# A minibinder against the helical edge of a DUF302 protein

How does a small protein grip a surface where greasy patches lie between long, positively charged side chains? That was the problem posed by a DUF302 domain-containing protein from Agaricomycetes. The site combined a helical stretch bearing alanines, leucine and arginines with a neighboring strand and loop.

Target sequence: MSLSTQIAGAVKDYTAQRVALTSKKSIKDVLAALDVEVNKEGGRANTLRIIANAQTKEELEAGMDELTKGGKLDFVLFATFSHSRWLAIYLGREFPETHVYIIGNPLIAQTMLQHDIAAGLHIPPKLLVTEIEGGKGTTVVFDLPSSVIAVGNNVSPELKKAAEGLDEKLERLVRKVLS

Starting binder: SKYKFDVKEEEVEDGKGLRNISTFIAIDRKTGETHSVRIDLTNYGDDFFYQFFQLFIQYFTYYKDR

The two are predicted to dock like this:
């Protein structure tokens, strides 16, 4: 069934770029490195508390500076999900270990959201971390932020530049945790 | 937001072993009135802790005073 026939006036087509990077590094080691890079331990309760409590720009900036260890980190962890367990139950077979990481930084996010609130569909960005069959390594998959954010007719130069900056930060993070 | 949020985590021994207790706190910024929920999360992972705190924040932000 074609969705375009039913909703033709509301459809906007664009071409996304999906990145998949692979390493022989075990998923356990990749996740451990990723957890360090997104400050999972330090940001556990503090991320929600800091964001919920901030009443000024300065308070939000100070809180994020703490969570990002003085700006040494680009991102903090917001949530994780796993599909492999429920899929195995429903379909009656094993699936590769997999994790969806929702990561972000409001100070980066605002550089895009202020120019196009619809960027919020893809902010915070997600990483899919999955084990290669037989425990032979790990793949990290994500859609390149600029390819899903800086799309359509009303892309300001500022939005495009900010989204491309996010591309660079995200790729750098992923290459680091896979190295 | 009308409320300031906090959480206190503690390990407590209760005769059946070590328990992980979380106290979620909402403080009315104007009056200082404090609302809290103390929950034993020993058998739950960090994802549950995070989701519960998020729901707690949403309740006081959007629903408490409706």
């Amino acid at each position: 069934m074609s969705l375009s026939t039913q909703i033709a006036g509301a459809v906007k087509d664009y071409t996304a770029q999906r990145v998949a990077l692979t390493s022989k590094k075990s998923i356990k080691d990749v996740l451990a490195a990723l957890d360090v890079e997104v400050n999972k331990e330090g940001g556990r309760a503090n991320t929600l508390r800091i964001i919920a409590n901030a009443q000024t720009k300065e308070e939000l900036e100070a809180g994020m500076d703490e969570l990002t260890k003085g700006g040494k980190l680009d991102f903090v962890l917001f949530a994780t999900f796993s599909h492999s367990r429920w899929l195995a139950i429903y379909l009656g077979r094993e699936f590769p270990e997999t994790h969806v990481y929702i990561i972000g930084n409001p100070l980066i996010a605002q550089t895009m959201l202020q120019h196009d609130i619809a960027a919020g569909l893809h902010i915070p960005p997600k990483l899919l971390v999955t084990e290669i069959e037989g425990g032979k390594g790990t793949t990290v998959v994500f859609d390149l932020p600029s390819s899903v954010i800086a799309v359509g007719n009303n892309v300001s130069p500022e939005l495009k530049k900010a989204a491309e900056g996010l591309d660079e930060k995200l790729e750098r993070l992923v290459r680091k945790v896979l190295s | 937001s009308k409320y300031k949020f906090d959480v206190k985590e503690e390990e407590v021994e209760d005769g059946k072993g070590l328990r992980n207790i979380s106290t979620f706190i909402a403080i009315d910024r104007k009056t200082g009135e404090t609302h809290s929920v103390r929950i034993d999360l020993t058998n739950y992972g960090d994802d549950f802790f995070y989701q519960f705190f998020q729901l707690f924040i949403q309740y006081f932000t959007y629903y408490k005073d409706r």

All structures, and all verdicts on whether binding rose, fell or held steady, came from computation rather than measurement.

## The binder's helix, strand and loop

The first trial changed binder phenylalanine 5 to alanine, aspartate 47 to glutamate and phenylalanine 53 to tyrosine. Phe5, on a strand, lay against target Ala52 and made a backbone hydrogen bond to Asn53. On the binder's helix, Asp47 hydrogen-bonded to target Thr80, while Phe53 covered Ala45, Leu48 and Arg49. The combination was predicted to weaken binding. No reliable complex emerged, and no single mutation could be blamed.

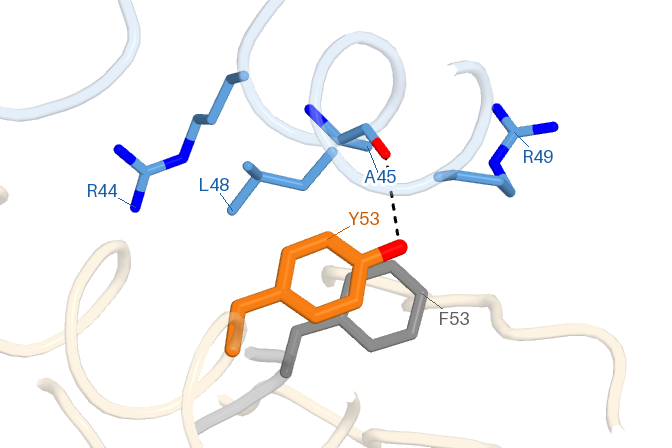
Binder phenylalanine 53 to tyrosine near target Arg44, Ala45, Leu48 and Arg49, with the old side chain gray, the new one orange and target residues blue. The close-ups each come from a single predicted structure, whose polar contacts are dashed; the description keeps to bonds found in a majority of the models.

Next came arginine 29 to leucine, in a binder loop. The arginine hydrogen-bonded to the backbone of target Asn53 and to Gln55, against which it also rested. Predicted affinity fell. The binder's placement became uncertain, plausibly because leucine's side chain cannot donate hydrogen bonds.

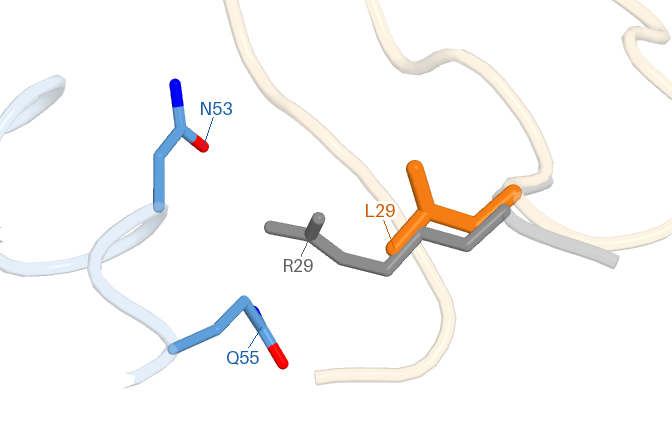
Binder arginine 29 to leucine, beside target Asn53 and Gln55.

Another trial paired aspartate 46 to arginine with tyrosine 50 to alanine. Binder Asp46 formed a salt bridge with target Arg44, and Tyr50 leaned on Leu48 and Phe78. This was computed to be unfavorable, and the starting binder remained the best design so far. Without a dependable model, charge repulsion and lost packing were both possible explanations.

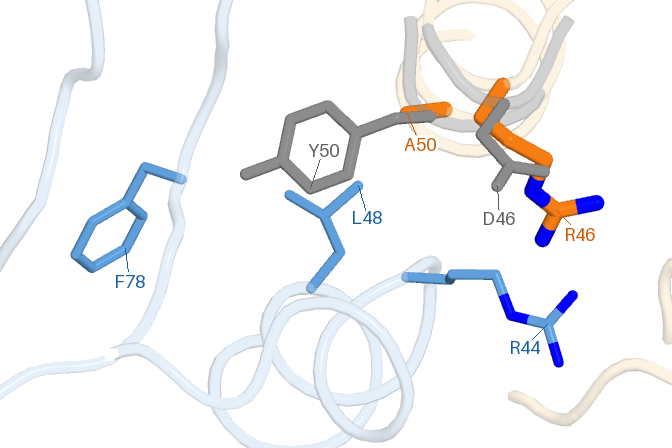
Binder tyrosine 50 to alanine and aspartate 46 to arginine, with target Arg44, Leu48 and Phe78.

## Around the middle of the binder's helix

Tyrosine 50 to arginine, tried alone, replaced the same ring that touched target Leu48 and Phe78. Predicted affinity rose sharply, making this the best design so far. Arg50 hydrogen-bonded to the backbones of target Lys40 and Leu77 and lay against Leu77, while binder Val7 gained contact with Ala45. Arginine's reach and hydrogen-bond donors probably suited these backbone carbonyls, despite the positive charges nearby.

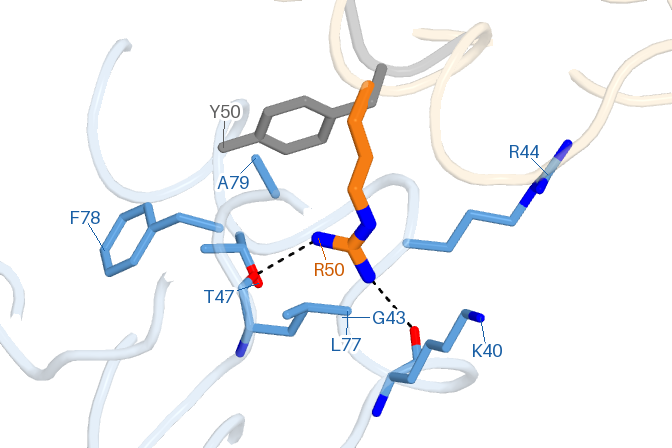
Binder tyrosine 50 to arginine, among target residues including Lys40, Arg44, Leu77 and Phe78.

With Arg50 in place, the following trial changed glutamate 9 to asparagine and phenylalanine 53 to isoleucine. Binder Glu9 had a salt bridge to target Arg44, and Phe53 sat on Leu48 and Arg49. The pair was predicted to impair binding severely. Asn9 found no lasting partner, Ile53 only grazed the target helix, and Val7 left Ala45. Lost charge pairing, thinner packing or both could have been responsible.

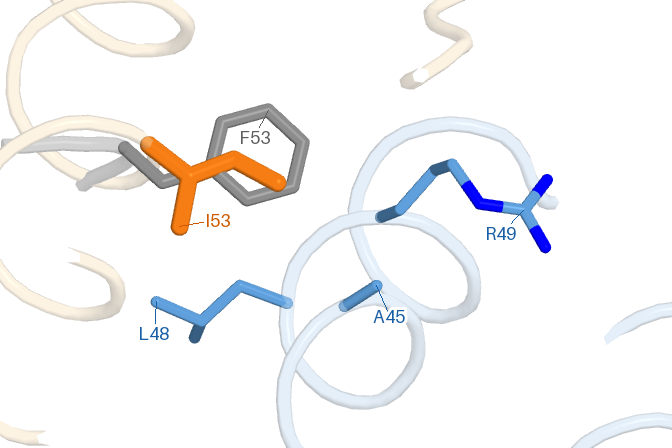
Binder phenylalanine 53 to isoleucine, facing target Ala45, Leu48 and Arg49.

Arginine 29 to glutamine was then combined with arginine 50 to leucine. The former arginine engaged target Asn53 and Gln55, the latter Lys40 and Leu77. Predicted affinity dropped steeply. The complex could not be modelled with confidence, perhaps because two polar anchors had been altered at once.

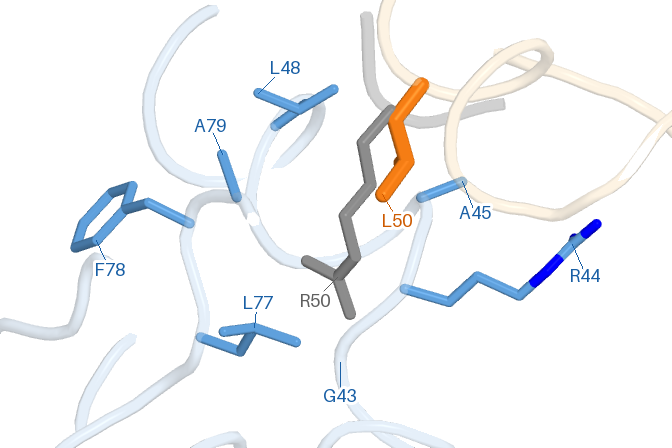
Binder arginine 50 to leucine, near target residues including Arg44, Leu48, Leu77 and Phe78.

## The binder's strand and the face opposite Arg44

Phenylalanine 5 to leucine altered the binder residue that covered target Ala52 and bonded through its backbone to Asn53. The mutation was predicted to weaken binding. Leu5 kept the hydrogen bond but lost the Ala52 contact, suggesting that the ring supplied packing that a smaller hydrophobic group could not.

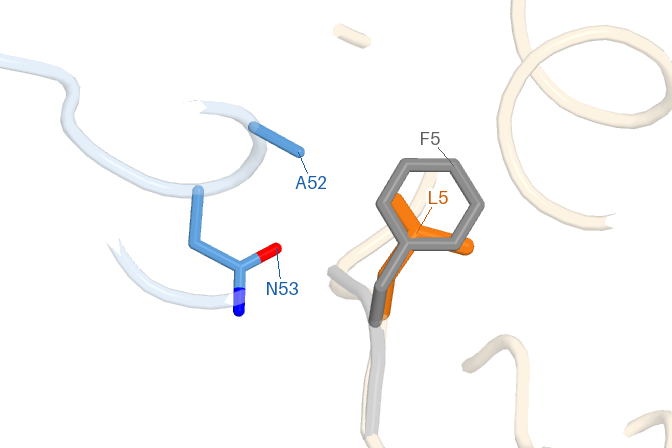
Binder phenylalanine 5 to leucine, beside target Ala52 and Asn53.

The next trial joined arginine 29 to glutamate with phenylalanine 49 to tryptophan. Binder Arg29 held target Asn53 and Gln55, while Phe49, on the helix, rested on Arg44 and Ala45. The result was computed to be strongly unfavorable. No trustworthy arrangement was found, so the loss of hydrogen-bond donors could not be separated from the added bulk.

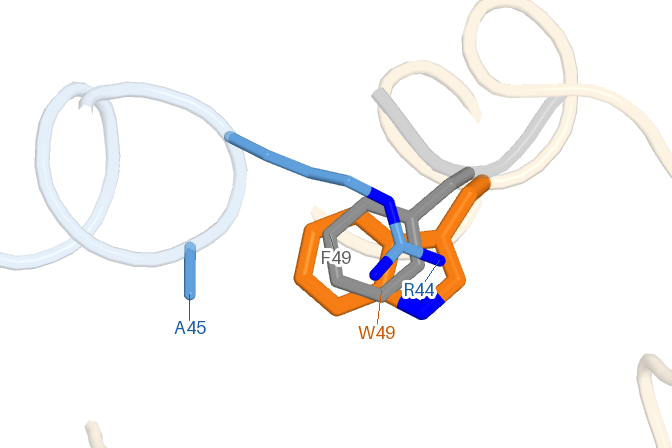
Binder phenylalanine 49 to tryptophan, opposite target Arg44 and Ala45.

Phenylalanine 5 to tyrosine and phenylalanine 49 to histidine changed the rings lying on target Ala52 and on Arg44 and Ala45, respectively. Predicted affinity fell a long way. Both new rings kept the old contacts, and binder Asp46 and Phe53 gained packing on Arg44 and Ala45. However, Arg50 lost its hydrogen bonds to the target backbone. That indirect loss may have mattered, though which mutation caused it was unclear.

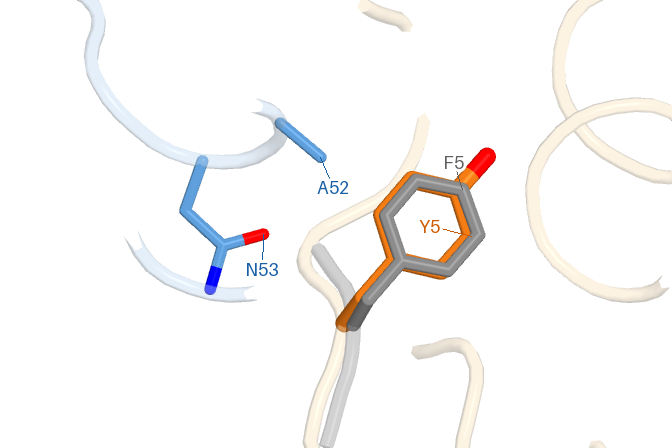
Binder phenylalanine 5 to tyrosine, with target Ala52 and Asn53.

Phenylalanine 5 to tyrosine returned alongside serine 1 to isoleucine and phenylalanine 49 to glutamine. Binder Ser1 only brushed target Ala52 and Gln55, Phe5 met Ala52 and Asn53, and Phe49 met Arg44 and Ala45. Together they were predicted to impair binding greatly. No credible complex was available to explain why, and the design carrying only Arg50 stayed ahead.

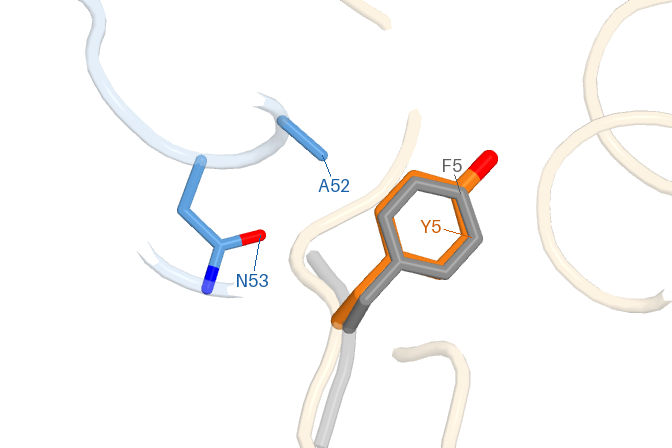
Binder phenylalanine 5 to tyrosine, shown against target Ala52 and Asn53.

## Along the target's helix

A further trial changed lysine 4 to leucine and phenylalanine 53 to tryptophan. Binder Lys4 scarcely reached target Asn53, and Phe53 lay over Leu48 and Arg49. The pair was predicted to strengthen binding, and both joined Arg50 in the best design so far. Leu4 settled against Asn53, while Trp53 covered Ala45, Leu48 and Arg49 and hydrogen-bonded to the Ala45 backbone. Binder Asp46 gained packing on Arg44, and Asp47 lost it on Thr80. Tryptophan's broad ring and NH donor seemed well suited here, but Leu4 may have shared the credit.

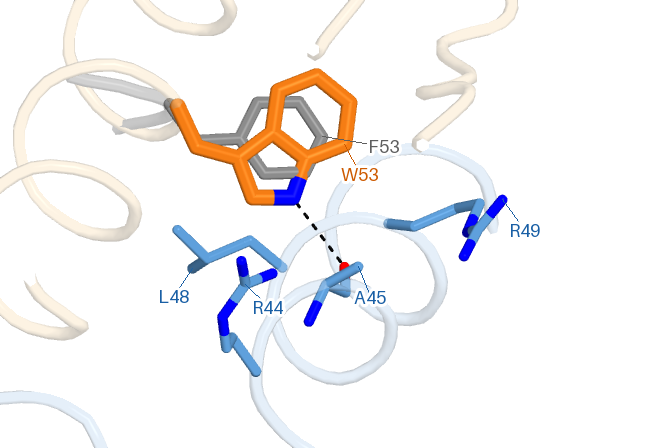
Binder phenylalanine 53 to tryptophan, over target Arg44, Ala45, Leu48 and Arg49.

On that background, phenylalanine 5 to glutamine again replaced the residue meeting target Ala52 and Asn53. It was computed to be highly unfavorable. The binder had no well-defined placement, probably because a flexible amide was a poor substitute for a nonpolar ring against alanine.

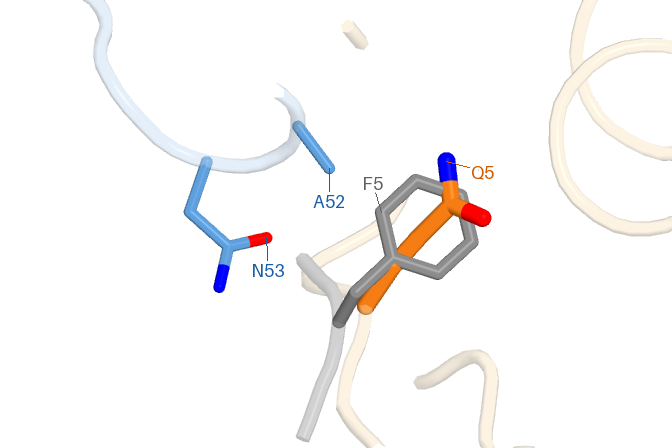
Binder phenylalanine 5 to glutamine, near target Ala52 and Asn53.

Tyrosine 3 to phenylalanine, aspartate 6 to glutamate and phenylalanine 49 to leucine came together. Binder Tyr3 skimmed target Asn53, Asp6 formed a salt bridge with Arg49, and Phe49 lay on Arg44 and Ala45. Predicted affinity fell markedly. Phe3 and Leu49 kept similar contacts, and binder Asp47 gained packing and a hydrogen bond with Thr80, but Glu6 hardly reached Arg49. The broken salt bridge was a plausible cause, though not an isolated one.

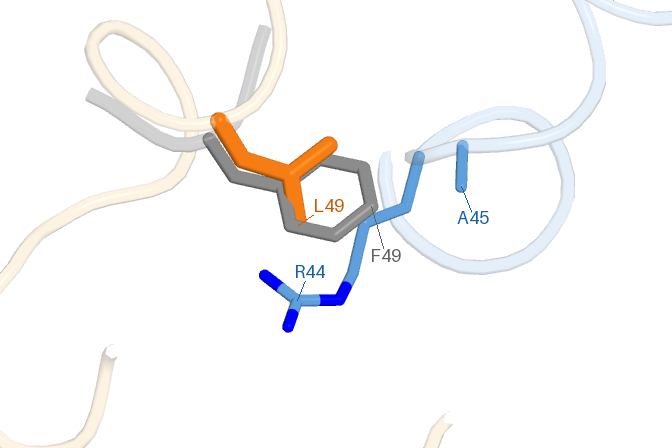
Binder phenylalanine 49 to leucine, beside target Arg44 and Ala45.

Arginine 50 to leucine was then tried alone, at the binder position bonded to the backbones of target Lys40 and Leu77. It was predicted to weaken binding. Leu50 rested on Arg44 instead, supporting the inference that hydrogen bonding mattered more here than hydrophobic bulk.

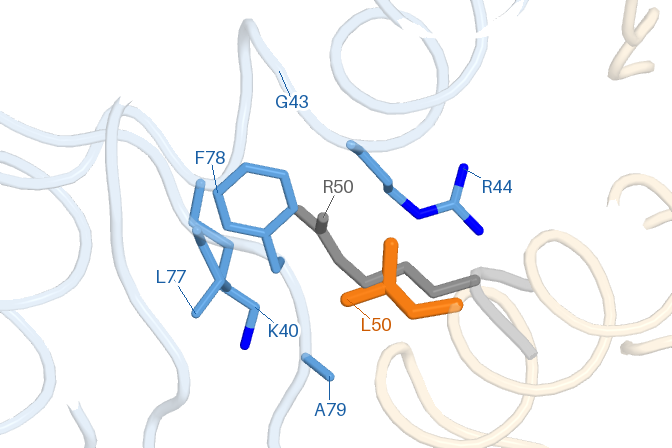
Binder arginine 50 to leucine, among target residues including Lys40, Arg44 and Leu77.

Another trial combined glutamate 9 to aspartate, phenylalanine 48 to histidine and glutamine 54 to alanine. Binder Glu9 paired with target Arg44, Phe48 had no persistent target contact, and Gln54 leaned on target Leu48. The set was predicted to improve binding and was kept. Asp9 preserved the salt bridge, His48 still lacked a steady partner, and Ala54 only grazed Leu48. Packing on Arg44 passed from binder Asp46 to Arg50. These contacts did not clearly explain the gain.

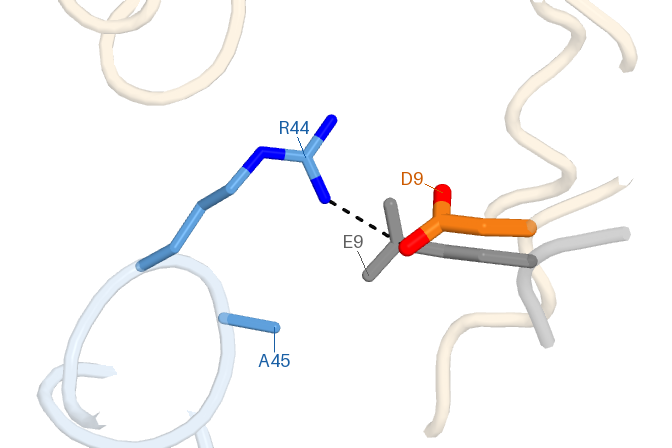
Binder glutamate 9 to aspartate, near target Arg44 and Ala45.

## The interface as a whole

That design was the best overall, carrying Leu4, Asp9, His48, Arg50, Trp53 and Ala54. Its interface was modelled confidently, and its predicted binding far exceeded that of the start.

Final binder: SKYLFDVKDEEVEDGKGLRNISTFIAIDRKTGETHSVRIDLTNYGDDHFRQFWALFIQYFTYYKDR

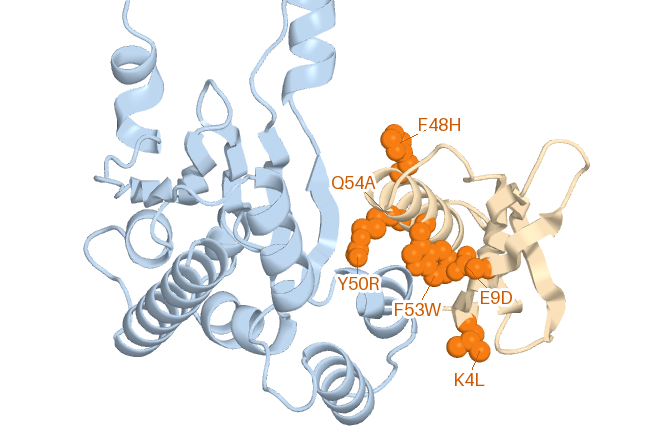
The final complex, with the target pale blue, the binder pale orange and side chains that differ from the start as orange spheres.

The predictions favored arginine at binder position 50, reaching the backbones of target Lys40 and Leu77, and at position 29, engaging Asn53 and Gln55. They favored phenylalanine at position 5, over target Ala52. Less directly, they supported Phe49 and Trp53 along the target's helix, Leu4 against Asn53, and aspartates at positions 6 and 9 facing Arg49 and Arg44. Binder Ile57 covered target Leu48 and Ala52 but was never varied.

The clearest things to avoid were leucine in place of either binder arginine, and leucine or glutamine at position 5. Every replacement of Phe49 also came with weaker predicted binding, though always in company with other mutations. Overall, the predictions favored aromatic cover for the target's helix, acids for its arginines, and long hydrogen-bond donors for its exposed backbone.